Nanobody design against UPF0235 protein ENW98_07385

The target is UPF0235 protein ENW98_07385, from Chloroflexota.

Target sequence: MLYGRPSVRMHTQIMVQVQPNASRDEVKGFQDGILRVRIAAPPVEGKANKRLIEFLSEVLHVPKTRITLKKGLSSKRKSVTIEGLTMAEISERVNSI

Starting nanobody, numbered sequentially: QVQLVETGGGSVQAGDSLTLSCAASERLTRSNVVGWYRQVPGKEREPVAALFPAFNATNYADSVEGRFTISRDNAKNTMYLRMSSLKPEDTAVYYCAAGWIRRYRLTYDYWGQGTQVTVSS

Computed backbone of the complex, before any changes:
Amino acid sequence: MLYGRPSVRMHTQIMVQVQPNASRDEVKGFQDGILRVRIAAPPVEGKANKRLIEFLSEVLHVPKTRITLKKGLSSKRKSVTIEGLTMAEISERVNSI
Amino acid sequence: QVQLVETGGGSVQAGDSLTLSCAASERLTRSNVVGWYRQVPGKEREPVAALFPAFNATNYADSVEGRFTISRDNAKNTMYLRMSSLKPEDTAVYYCAAGWIRRYRLTYDYWGQGTQVTVSS
């Protein structure tokens, strides 16, 4: 059954595994439910985190202010919250690059 | 053919916590999406939270983010909605649902009968 757009705004939380010090920013895709991403930035003083947010903003076509990193599960594995996209939309945009 | 049964609803005061449970009659797989919806009489059913095991991902309505936590126990084939800092506007019938993402579209094929949550000021 086809419905109009929902009026309820959603936040989506995903798990991202970051490989810093890469030659370029690159999405490797979901593996075992974790989004693997390479980031062209050193893992120091939040530089990799800042670049990750910038890169995800580009990939997902959402403003950086809608992307939040939850303080770490580990330095490489991060919980990321995206405001205003559903899991289905995130999956679609990741697979379209 | 999958039956979902919600339990744990009730009447509480604003600020209280409550945990809803949803037991499935058949084993759900990692490809299943499980979720909670709620409905206030006279309004459309609205999404509250969803869990996407294949993506290790969760979804929350803005109105409940930071207060509600969806989880599951695969051994018990049971999904949970842990609700804290409850507000009168959280008063609704809560429904458990199970479905899939296919071709980037979420659909829910199975629904519970609902459990009432009432939050008094």

All structures and binding effects described here are computed, not measured.

Design 1. What does I101T in CDR3 do to the starting nanobody, the first baseline? Result: computed binding goes down. Ile101 rests against the target's Ala88, whereas Thr101 holds no steady contact, and the binder's Ala57 also loses the target's Ile14. Threonine is probably too short and polar for this nonpolar spot.

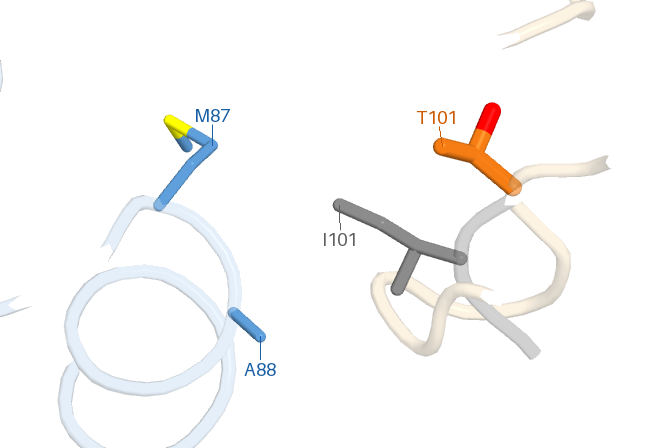
I101T beside target Met87 and Ala88, with the old side chain gray, the new one orange and target residues blue. Each close-up shows one of several predicted models, with close polar atoms joined by dashes; the text counts only contacts that most of the models share.

Design 2. How does R30K in CDR1 fare? Result: predicted affinity is essentially unchanged, and the edit is not kept. Arg30 only grazes the target's Asp32, and Lys30 has no lasting partner. The binder's Pro47 gains a contact with target Pro6, without evident benefit.

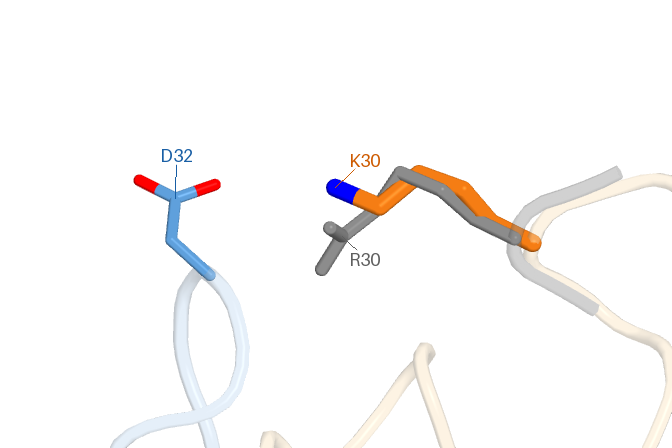
R30K near target Asp32.

Design 3. What happens with N59K in CDR2? Result: the edit is strongly disfavored by the calculation. Asn59 lies against the target's Met10 and hydrogen-bonds to its Thr12 and the backbone of its His11. With lysine, the complex cannot be modelled reliably, suggesting that a long, charged side chain does not fit here.

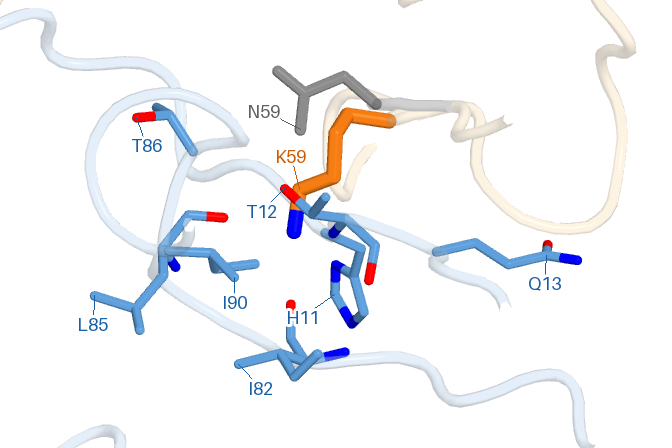
N59K overlaid on the baseline pose, with target His11, Thr12 and Thr86.

Design 4. And N59H at the same position? Result: it comes out behind in the prediction. His59 touches the target's Met10, Thr12 and Thr86 but makes neither of the asparagine's hydrogen bonds. The added packing apparently does not make up for them.

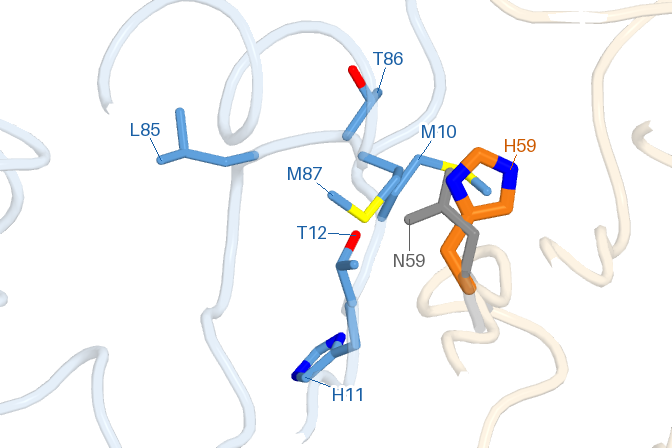
N59H among target Met10, His11, Thr12 and Thr86.

Design 5. What about N59W? Result: predicted affinity falls sharply. No dependable binding arrangement emerges. The tryptophan ring likely needs more room than the site beside target Met10 and Thr12 offers.

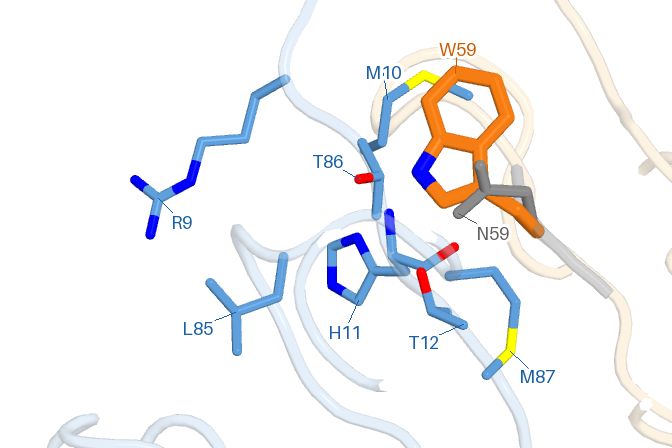
N59W overlaid on the baseline pose, with target Met10, His11 and Thr12.

Design 6. What is the effect of Y104L in CDR3? Result: the calculation disfavors it. Tyr104 lies across Ser91 and Glu92 on a target helix, while Leu104 reaches only Glu92. A broad ring seems to cover this surface better.

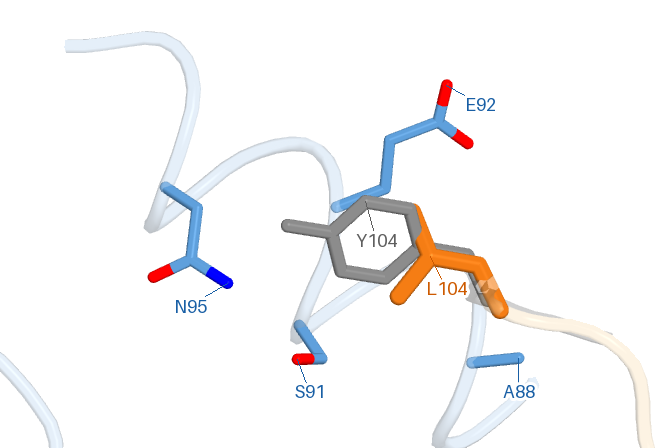
Y104L facing target Ser91, Glu92 and Asn95.

Design 7. How does the binder respond to N56D in CDR2? Result: computed binding drops steeply. Asn56 sits against the target's Gly33 and hydrogen-bonds to the backbone of its Asp32 and Gly33. The aspartate variant has no trustworthy placement. Aspartate cannot donate a side-chain hydrogen bond, and its charge may repel target Asp32.

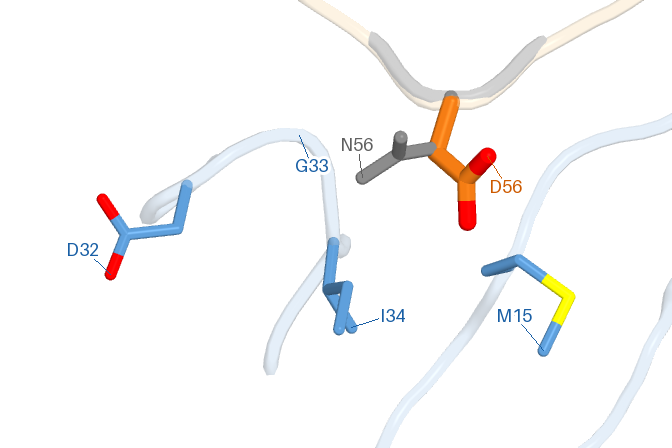
N56D beside target Asp32, Gly33 and Ile34.

Design 8. What follows from A57Q in CDR2? Result: this design comes out far behind in the prediction. Ala57 nestles against the target's Ile14 and Met87, but with glutamine the model settles on no convincing complex. A longer, polar side chain probably suits this tight, nonpolar space poorly.

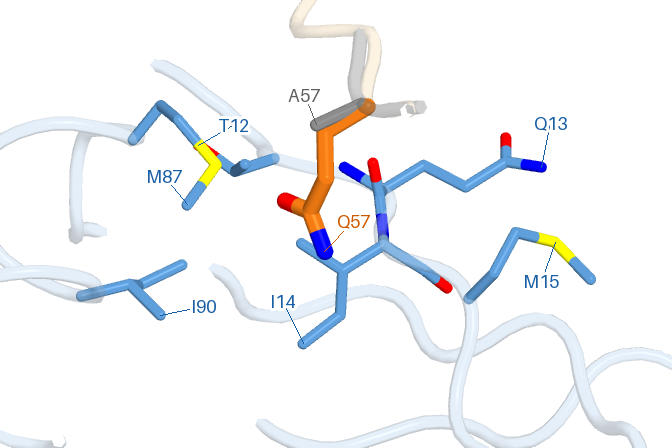
A57Q overlaid on the baseline pose, with target Ile14 and Met87.

Design 9. And with A57F? Result: again, predicted affinity falls a long way. The binder's position on the target becomes uncertain. Phenylalanine matches the nonpolar character of target Ile14 and Met87, so its size is the likely obstacle.

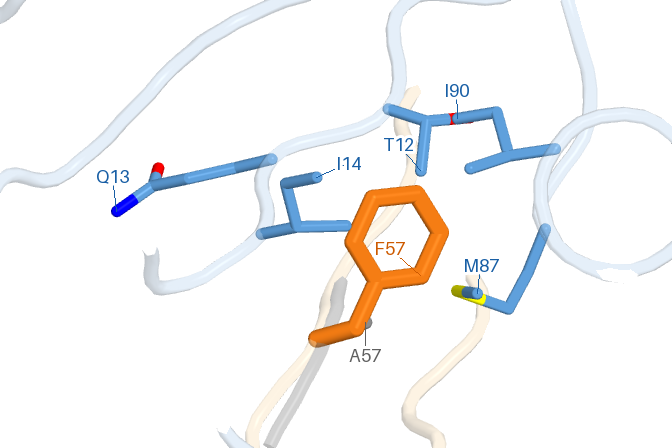
A57F overlaid on the baseline pose, with target Ile14, Met87 and Ile90.

Design 10. What does N56Y/N59T do in CDR2? Result: computed binding goes up, and this becomes the baseline. Tyr56 gives up the asparagine's hydrogen bonds and lies against the target's Gly33 and Ile34. Thr59 keeps the contact with target Met10 and the hydrogen bond to Thr12, though not the one to His11. The binder's Ala57 loses target Met87. Broader loop packing and a compact polar residue at 59 may both help, but neither edit is tested alone.

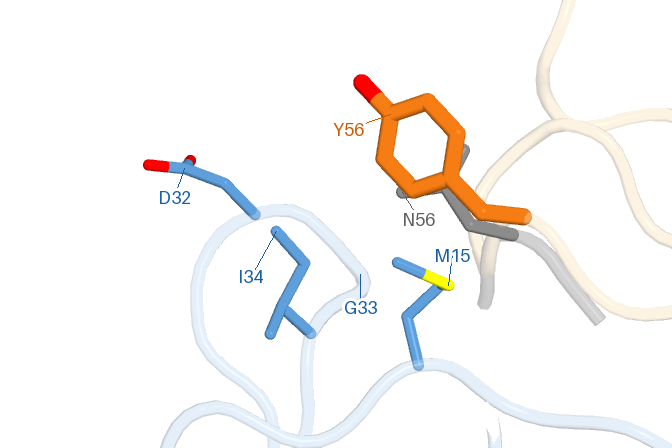
N56Y beside target Asp32, Gly33 and Ile34.

Design 11. How does A57G fare on this baseline? Result: the calculation strongly disfavors it. Ala57 touches the target's Ile14, whereas Gly57 merely brushes its Gln13. Target His11 gains contacts with the binder's Tyr60 and loses packing with the binder's Asp62. Removing the methyl group may leave a gap and loosen the backbone. Taken with the two larger replacements, this suggests a space sized for alanine.

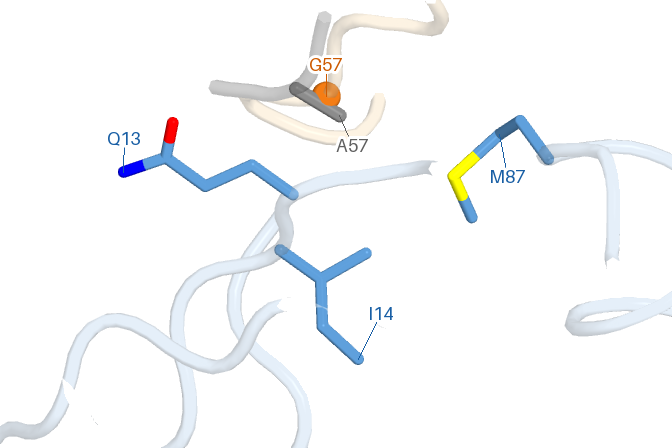
A57G near target Gln13, Ile14 and Met87.

Design 12. What comes of T58A/Y104F, in CDR2 and CDR3? Result: computed binding stays about level, so the baseline stands. Ala58 keeps the backbone hydrogen bond that Thr58 makes to the target's Gln13. In this baseline, Tyr104 covers target Ser91, Glu92 and Asn95 and hydrogen-bonds to Asn95; Phe104 retains the packing without that bond. The binder's Tyr60 gains contacts with target His11, while the binder's Asp62 shifts its packing from His11 to Met10. Both hydroxyl groups look dispensable, although the edits could offset each other.

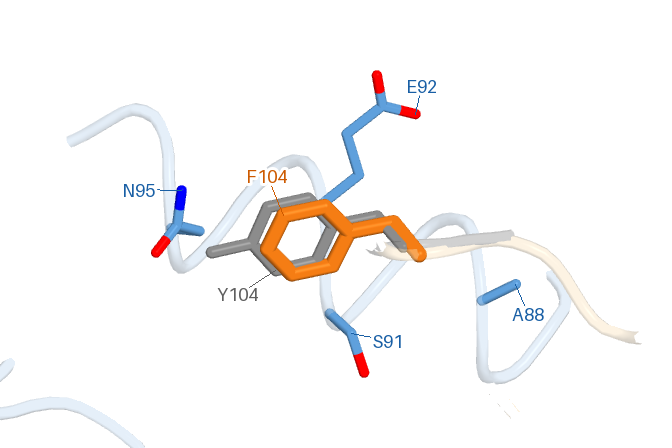
Y104F facing target Ser91, Glu92 and Asn95.

Design 13. What about F52L/L106R, also in CDR2 and CDR3? Result: predicted affinity falls heavily. In the baseline, Phe52 presses on the target's Met87 and Leu106 just skims its Ala88. The variant yields no reliable complex. Losing the ring or placing a charge near this nonpolar patch could be responsible, and the two effects cannot be separated.

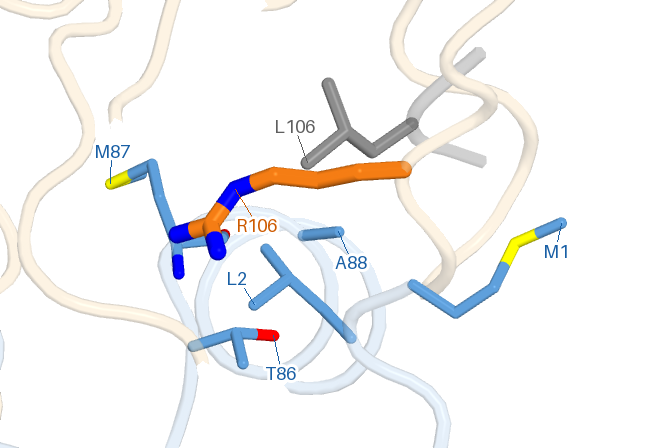
L106R near target Thr86, Met87 and Ala88.

Design 14. How does T58S/T59W in CDR2 compare? Result: it comes out well behind in the prediction. With no credible placement, neither Thr58's backbone bond to target Gln13 nor Thr59's contacts with target Met10 and Thr12 can be confirmed. Tryptophan is the likelier cause, since it has a similar effect alone in design 5, but serine may contribute.

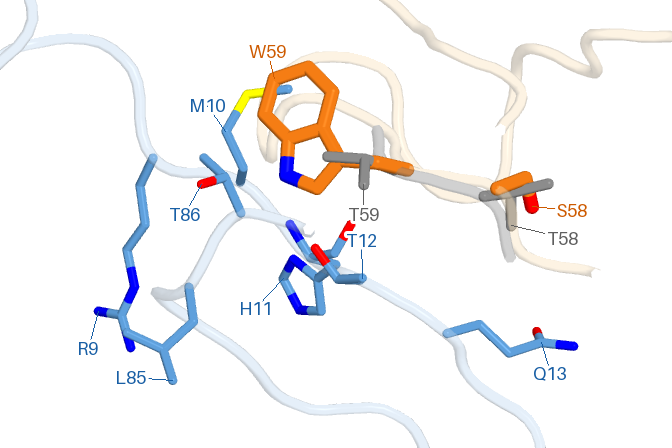
T58S/T59W overlaid on the baseline pose, with target Met10, Thr12 and Gln13.

Design 15. What is the effect of T59N/W100L, in CDR2 and CDR3? Result: computed binding goes down. The restored Asn59 touches the target's Met10 and Thr12 but lacks the threonine's hydrogen bond to Thr12. Neither Trp100 nor Leu100 holds a steady target contact, yet the neighboring Ile101 loses its contact with target Met87. The missing bond or a change in CDR3 shape could explain the decline.

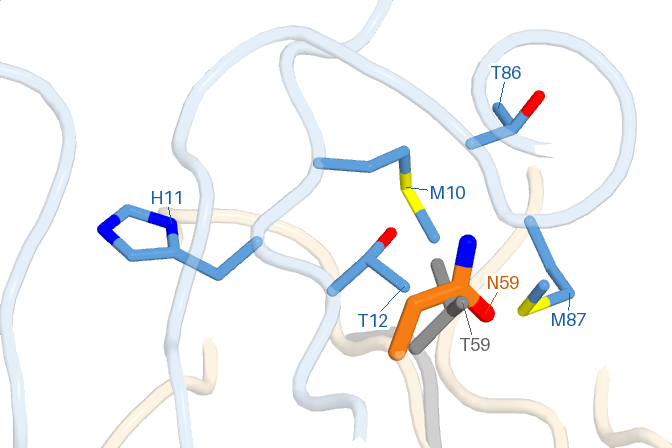
T59N among target Met10, His11 and Thr12.

Design 16. What happens with T58V in CDR2? Result: predicted affinity rises, and the edit joins the baseline. Val58 preserves the backbone hydrogen bond to the target's Gln13 and adds packing against that residue. Valine resembles threonine in shape and suits an extended strand, so replacing the hydroxyl with a methyl plausibly adds nonpolar contact without disturbing the pairing.

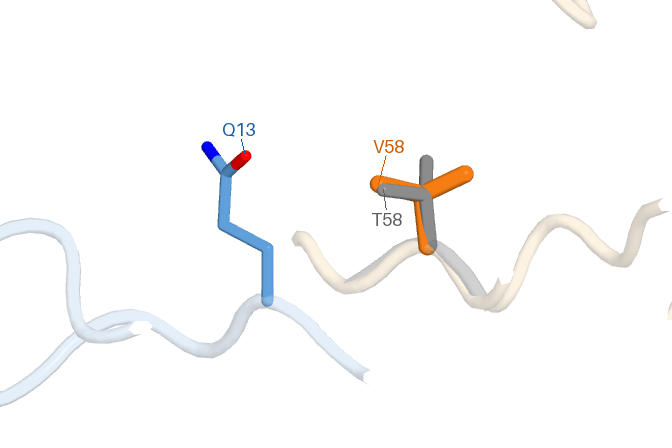
T58V beside target Gln13.

Design 17. What does I101L do in CDR3? Result: the calculation favors it, and it is carried forward. Ile101 touches the target's Met87 in the baseline, while Leu101 rests on its Ala88. Leucine stays large and nonpolar, unlike threonine, and its branching may fit the helix better. The contacts alone do not explain the gain, since the starting isoleucine also reaches Ala88.

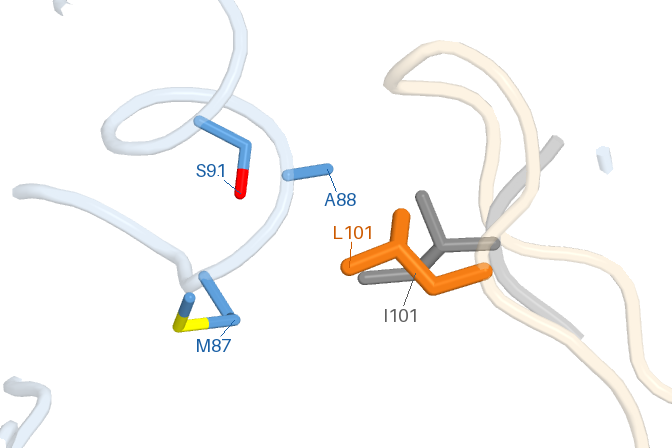
I101L near target Met87, Ala88 and Ser91.

The best design overall carries N56Y/T58V/N59T/I101L. It comes out far ahead of the starting nanobody in the prediction, and its interface is modelled with confidence.

Final sequence: QVQLVETGGGSVQAGDSLTLSCAASERLTRSNVVGWYRQVPGKEREPVAALFPAFYAVTYADSVEGRFTISRDNAKNTMYLRMSSLKPEDTAVYYCAAGWLRRYRLTYDYWGQGTQVTVSS

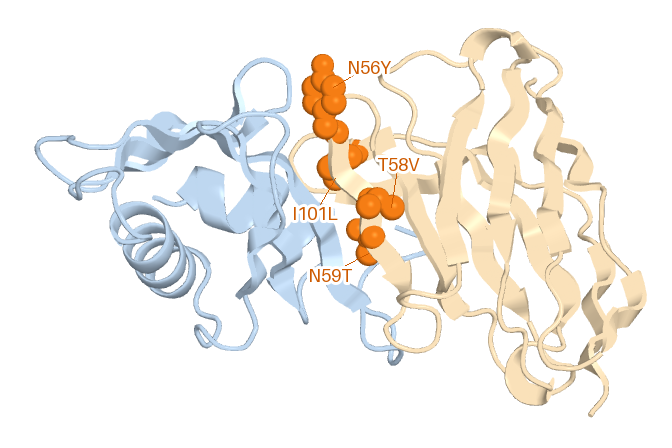
The whole final complex, with the target pale blue, the binder pale orange and the side chains that differ from the start as orange spheres.

What does this target want from a binder? The predictions favor a stretch that pairs with its exposed strand: the binder's Val58, Tyr60 and Asp62 form backbone hydrogen bonds with target Gln13, His11 and Arg9, respectively. Asp62 also forms a salt bridge with that arginine. In the binder's framework, Glu46 and Pro47 cover target Val8, and Glu65 meets target His11, though no framework position is varied here.

Along this stretch, the predictions favor alanine at binder position 57 against target Ile14, valine at 58, and a compact residue at 59, such as threonine, that can hydrogen-bond to target Thr12. Around it, they favor broad or nonpolar side chains. The binder's Tyr56 lies on target Gly33 and Ile34, and its unchanged Phe52 and Phe55 meet target Met87. On the target helix, leucine at binder position 101 suits Ala88, and an aromatic ring at 104 spans Ser91, Glu92 and Asn95.

The calculations argue against aspartate at binder position 56, glycine or larger residues at 57, long or bulky residues at 59, threonine at 101, leucine at 104, and the F52L/L106R pair.